A phenylalanine lies on the helical surface of an HPt domain-containing protein from Anaerostipes, with aliphatic side chains beside it and polar ones around the rim. This protein, possibly a single domain of it, is the target for a 76-residue minibinder.

Target sequence: MNLEDFYRGRGEDYPVIIGRFMGNENLLKKFVKNFPDDPTYGRLCEAMEAKDWPQVEMSAHTLKGVAANLSFSKLFQASADLVSVIREQETEKADGLFSEVQKAYKEVVQGISGLD

Starting binder: GKLTIESIEKIFAKDGGSFRFLLRIFLELAEEHGVKNLNRALRVFYKVYKKAKEKDVDYIDPSKLFKEVIKLVQNQ

Predicted structure:
Amino acid sequence: MNLEDFYRGRGEDYPVIIGRFMGNENLLKKFVKNFPDDPTYGRLCEAMEAKDWPQVEMSAHTLKGVAANLSFSKLFQASADLVSVIREQETEKADGLFSEVQKAYKEVVQGISGLD
Amino acid sequence: GKLTIESIEKIFAKDGGSFRFLLRIFLELAEEHGVKNLNRALRVFYKVYKKAKEKDVDYIDPSKLFKEVIKLVQNQ
Repeated sequence: MNLEDFYRGRGEDYPVIIGRFMGNENLLKKFVKNFPDDPTYGRLCEAMEAKDWPQVEMSAHTLKGVAANLSFSKLFQASADLVSVIREQETEKADGLFSEVQKAYKEVVQGISGLD
Repeated sequence: GKLTIESIEKIFAKDGGSFRFLLRIFLELAEEHGVKNLNRALRVFYKVYKKAKEKDVDYIDPSKLFKEVIKLVQNQ
């Protein structure tokens, strides 16, 4: 699967995404393929397990930013929702929103595994 | 203090991974486009990023950031 088909299959607007990387497909692919090695998801998982809400907010906010730049829209929205409930001190909702982050993250990583 | 990659990372510790991600993209684009004065480009990058963060921006477009930094470096 090439990079354009990867994004199109996810419902993303590839011309917009590649424009963020100044048309450099090899550069975009490098960052996409490296995304599963980014430690932020693991840090989020550890923070959720420890109920370390400041660290949950920080890690989810990082995931939100990375997802926005790589146009992982479902992961972006799930991460943003988790940040919001932590900032509003509605931490009883965090487990459900974290589950949505996990689902979106796993879908991204699975998709990347099929990328050339 | 002196502006280094380490000092910038300390200033934006809460933004840690987001900042480092944008910085890595910026450094790759700078290398590709043959930016010669990296220290000046990093100083401008810091100012542009800090200004964007002060506006409570959740997202910073890497290409717009790079173009703004290079424009400011060339116009100095």

Every structure and binding outcome here comes from computation, not from measurement.

That phenylalanine is target F31. At the start, the binder's second helix covers it with F21, R24, I25 and E28. Binder Y59, in a loop, meets target R20, A68 and N69, while the fourth helix brings S63, F66 and K67 against target M22. Both chains have an F21 and an R20. Replacements always refer to the binder, and each trial is compared with the working design, the best so far.

Trial 1 makes F21V and L29A, which together appear to compromise predicted binding. Binder F21 reaches target F31, V66, N69 and L70, whereas valine keeps only V66 and N69. Binder L29 rests on target M22 and L27, while alanine just grazes L27. Both second-helix replacements remove hydrophobic surface, a likely cost that cannot be divided between them.

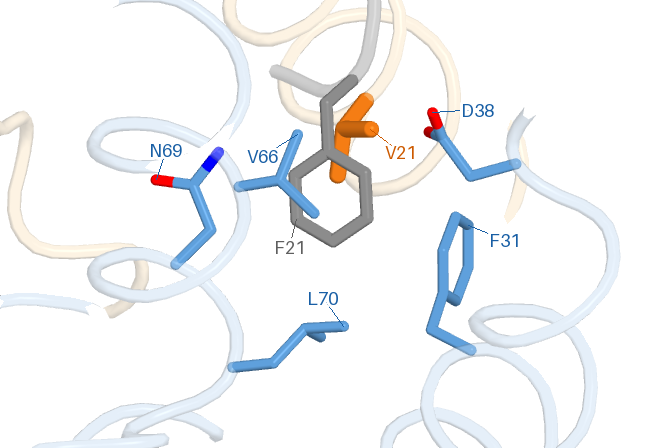
Binder F21V near target F31, V66, N69 and L70, with the old side chain gray, the new one orange and target residues blue. These views use one predicted model apiece and draw its polar contacts as dashes; the text counts only contacts that most of the models share.

For trial 2, K14W, the affinity prediction shows no real departure from the working design. The first-helix lysine only brushes target M58, and tryptophan finds no lasting partner. A large ring presumably offers little without a surface to cover.

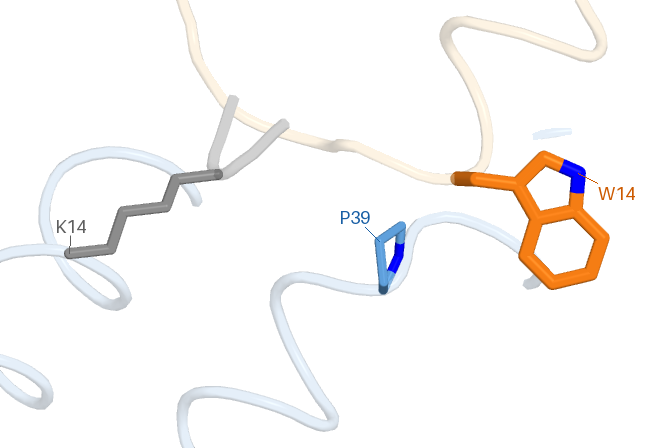
Binder K14W near target P39, with the old binder laid onto the new pose.

With R40K in trial 3, binding is expected to stay about level. This third-helix position keeps its positive charge, and neither side chain makes steady contact with the target.

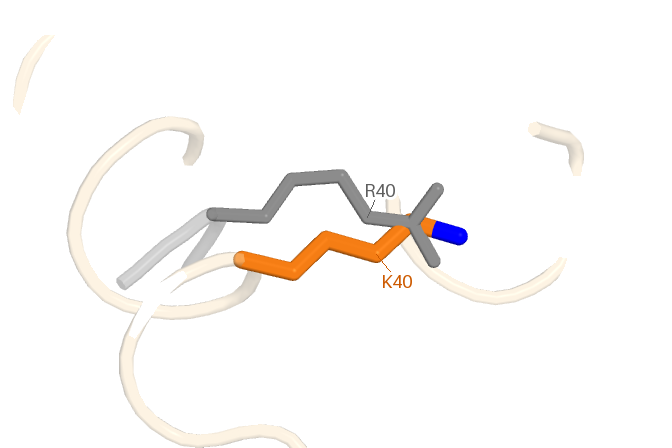
Binder R40K, with no target residue close enough to draw.

Trial 4, L22P with E28Y, is a probable wash in the model. Binder position 22 skims target N69 either way. Tyrosine keeps E28's packing on target L27 and F31 but trades its salt bridge to K30 for packing. Elsewhere, binder G16 gains a backbone hydrogen bond while E32 and Y59 lose hydrogen bonds, so gains and losses may cancel. The starting binder remains the working design.

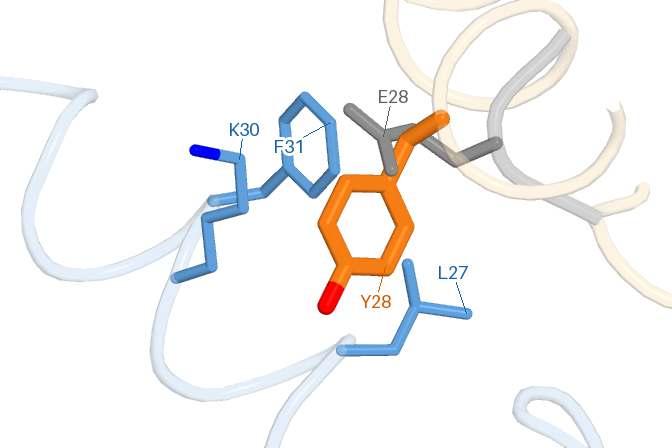
Binder E28Y beside target L27, K30 and F31.

Following L22N and I60N in trial 5, predicted binding is reduced. Binder L22 in the second helix and I60 in a loop each have only marginal contact with target N69, and the variant cannot be placed reliably on the target. Two polar replacements may disturb the binder's own hydrophobic packing, but the contacts cannot settle this.

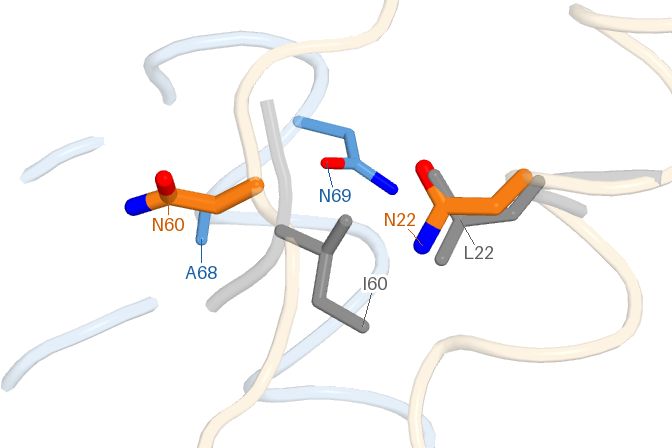
Binder I60N and L22N, with target A68 and N69.

Trial 6 pairs I25V with V57P and appears to boost computed binding. Valine keeps isoleucine's contacts with target F21 and F31, the loop proline lightly touches target H61, and binder F21 now also meets target F21. A smaller side chain may let the helix settle, or proline may steady the loop; the trial does not separate them. Both enter the working design.

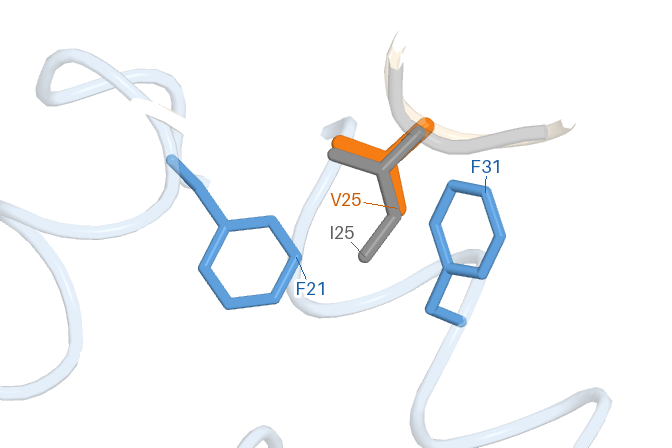
Binder I25V against target F21 and F31.

The affinity forecast for trial 7, H33I, is a steep decline. This second-helix histidine barely reaches target M22, and isoleucine has no steady contact. Farther away, binder D58 loses its salt bridge and packing with target K64, and Y59 stops packing on N69. The slight local contact does not explain so large an effect, which may be indirect.

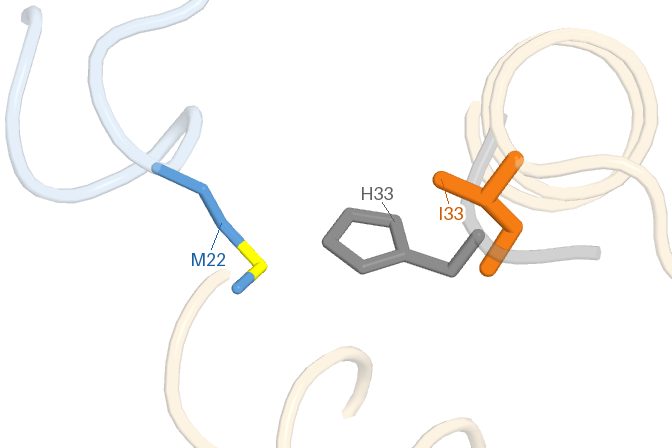
Binder H33I near target M22.

Once K10E and S18P are introduced in trial 8, binding is expected to increase. Position 10, in the first helix, stays clear of the target, and loop position 18 lies against target G65 before and after. The contacts offer no explanation, though a stiffer loop or the altered charge could contribute. Both replacements are carried forward.

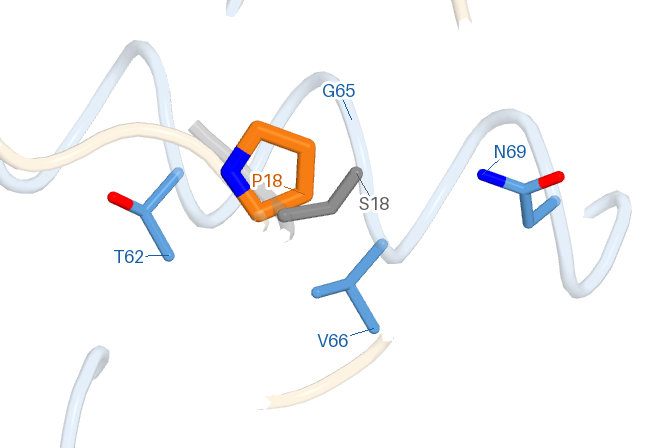
Binder S18P near target T62, G65, V66 and N69.

Trial 9, S63D, is a probable severe impairment in the model. The fourth-helix serine hydrogen-bonds to the backbone of target G19 and R20 and nestles against R20 and M22. With aspartate, no dependable pose emerges. A serine hydroxyl can donate a hydrogen bond to a backbone carbonyl, whereas a carboxylate cannot, which may be the difficulty.

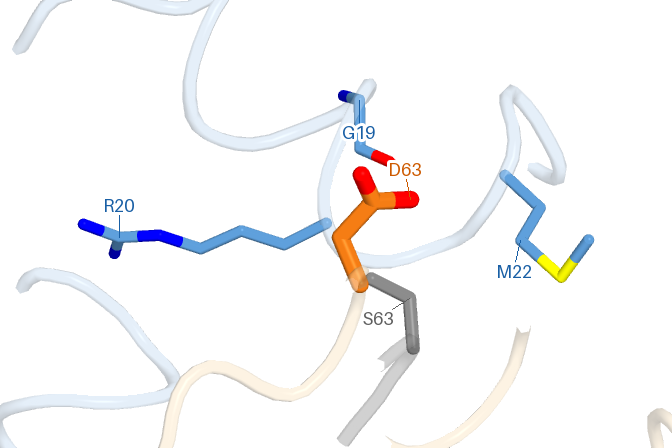
Binder S63D beside target G19, R20 and M22.

After V25L and H33L in trial 10, predicted binding is greatly reduced. Leucine 25 keeps target F21 and F31 and adds L27, while leucine 33 loses histidine's faint touch on M22. Binder L29 comes off target L27, K67 leaves M22, and S63 loses its bond to G19. Both aliphatic replacements of H33 accompany large declines, casting suspicion on that position, though V25L may share the blame.

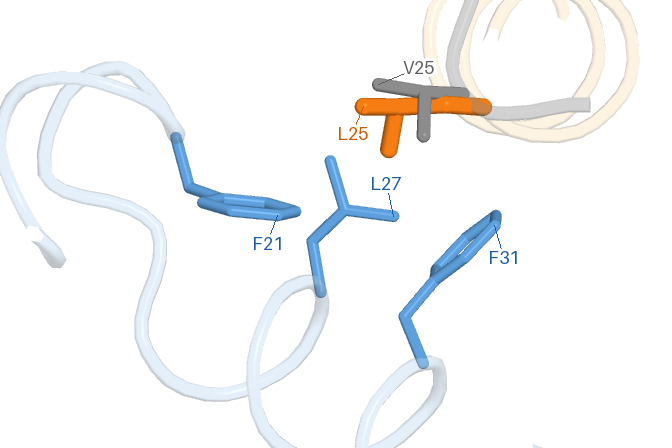
Binder V25L with target F21, L27 and F31.

Trial 11, P62F, appears to boost modelled binding greatly. Proline in the fourth helix packs only against target N69. Phenylalanine reaches F31 and V66 as well, and its backbone hydrogen-bonds to N69. The pose shifts: binder F21 leaves target F21 and N69 and gains N34 and F35, P18 leaves G65, and G16 forms a backbone hydrogen bond with T62.

The new ring probably covers hydrophobic surface that proline cannot reach, and the replacement also supplies a backbone NH, which proline lacks. Made alone, P62F earns the credit and joins the working design.

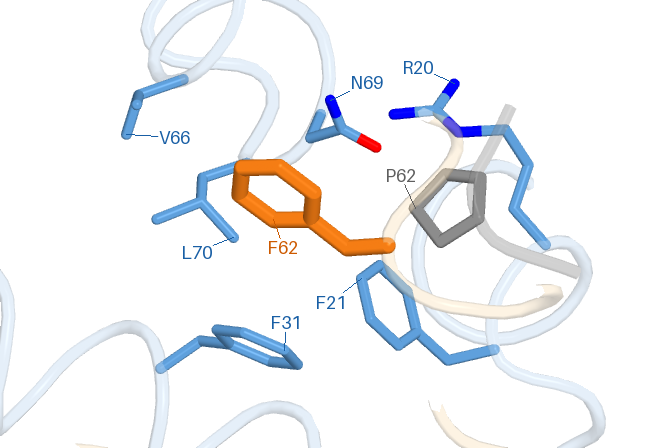
Binder P62F among target F21, F31, V66, N69 and L70.

For trial 12, G17A with E32M, predicted affinity falls far below the working design. In the current pose, second-helix E32 hydrogen-bonds to target N26 and forms a salt bridge with K30. Methionine merely packs on K30. Loop position 17 grazes target T62 either way. The lost polar bonds are a plausible cause, although removing a loop glycine could also strain the backbone.

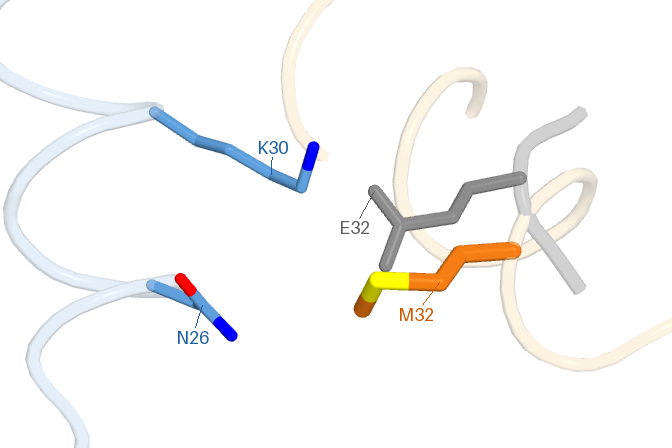
Binder E32M near target N26 and K30.

With E28A and E32A in trial 13, binding is expected to decrease sharply. Binder E28 gives up its hydrogen bond to target N34 for packing on L27, and position 32 loses N26 and K30, just brushing N24. The pose moves, taking binder F21 off target N34 and F35. New packing appears elsewhere but seemingly cannot replace the glutamates, which may hold the helix in register.

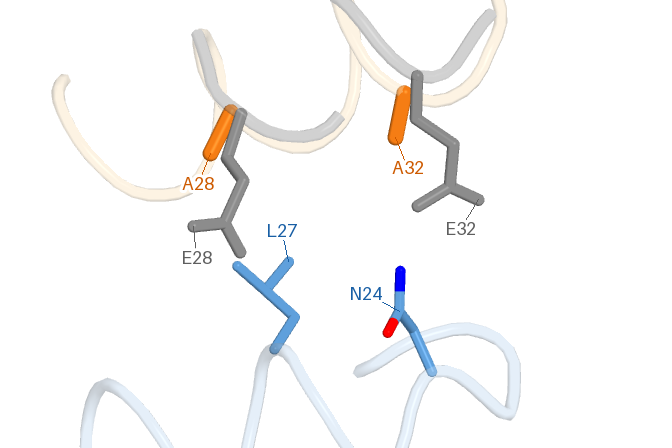
Binder E28A and E32A near target N24 and L27, with the old binder laid onto the new pose.

Trial 14, K53M with S63D, is a probable major setback in the model. Third-helix position 53 has no steady target contact in either form. Binder S63 now bonds to the backbone of target R20 and packs on target F21, while aspartate only rests on M22. Binder E28, E32 and D58 also lose hydrogen bonds. Given trial 9, aspartate is the likelier culprit.

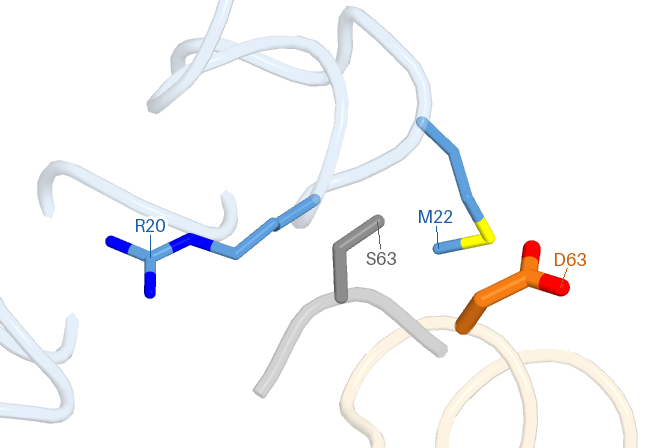
Binder S63D near target R20 and M22, with the old binder laid onto the new pose.

Following E32A and S63D in trial 15, computed binding is much reduced. Alanine forfeits the bonds to target N26 and K30. Aspartate packs on target R20 without serine's backbone bond, and no salt bridge forms despite the opposite charges. The pose shifts, again pulling binder F21 from target N34 and F35. Either replacement could contribute.

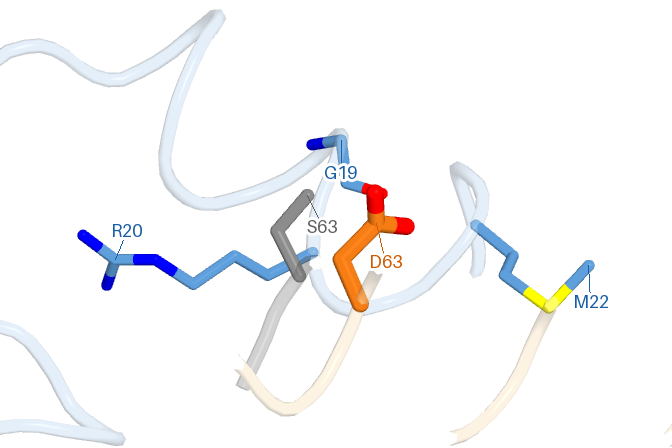
Binder S63D near target G19, R20 and M22, with the old binder laid onto the new pose.

Trial 16 combines S63D with L65F and appears to weaken predicted binding. Aspartate keeps the packing on target F21 but loses the hydrogen bond to R20. Nearby position 65 has no steady target contact before or after. The decline is milder than with the other S63D variants, for reasons the contacts leave unclear.

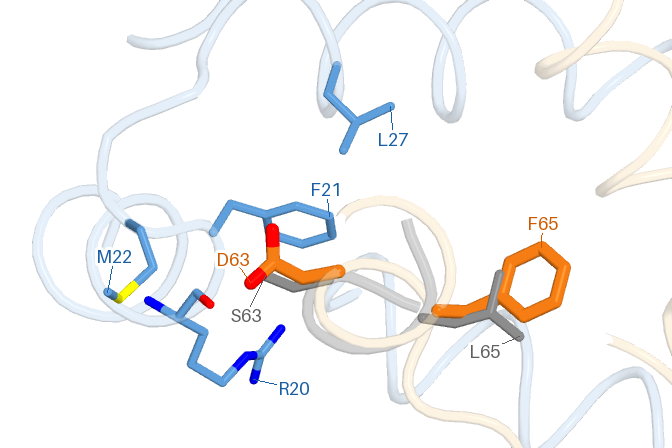
Binder S63D and L65F, with target R20, F21, M22 and L27.

The best design overall comes from trial 11 and carries K10E, S18P, I25V, V57P and P62F. It is predicted to bind far better than the start, with a confidently modelled interface.

Final binder: GKLTIESIEEIFAKDGGPFRFLLRVFLELAEEHGVKNLNRALRVFYKVYKKAKEKDPDYIDFSKLFKEVIKLVQNQ

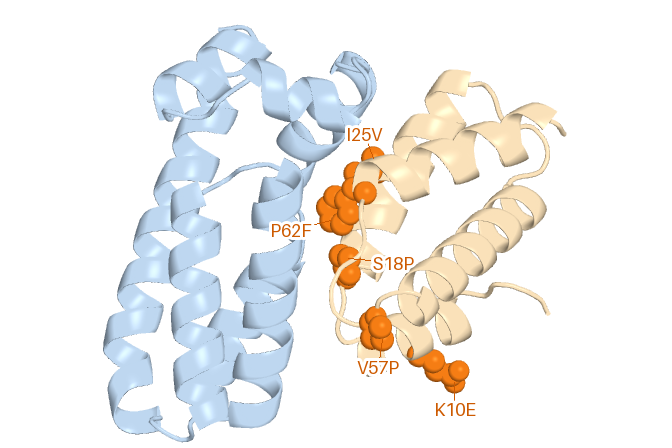
The final complex, with the target pale blue, the binder pale orange and side chains that differ from the start as orange spheres.

For this target, the predictions favor a well-covered hydrophobic center. Binder F21 and F62 both reach target F31 and V66, with F62 the clearest single gain. Binder L22, V25 and F66 complete the cover over F31, and a compact valine suffices at 25.

Around that center, the predictions favor polar partners: binder E32 for target N26 and K30, R24 for D37 and N34, and E28 for N34. The evidence for the glutamates comes from paired replacements, and R24 is untested. Binder Y59 and the backbone of I60 and F62 hydrogen-bond to target N69, while position 63 appears to need a small hydrogen-bond donor such as serine against the backbone of target R20.

They argue against aspartate at binder position 63, aliphatic replacements for H33, shrinking F21 and L29 together, stripping the acidic rim, and making L22 and I60 both polar. Single replacements at 14 and 40, which make little or no contact, offer no predicted gain.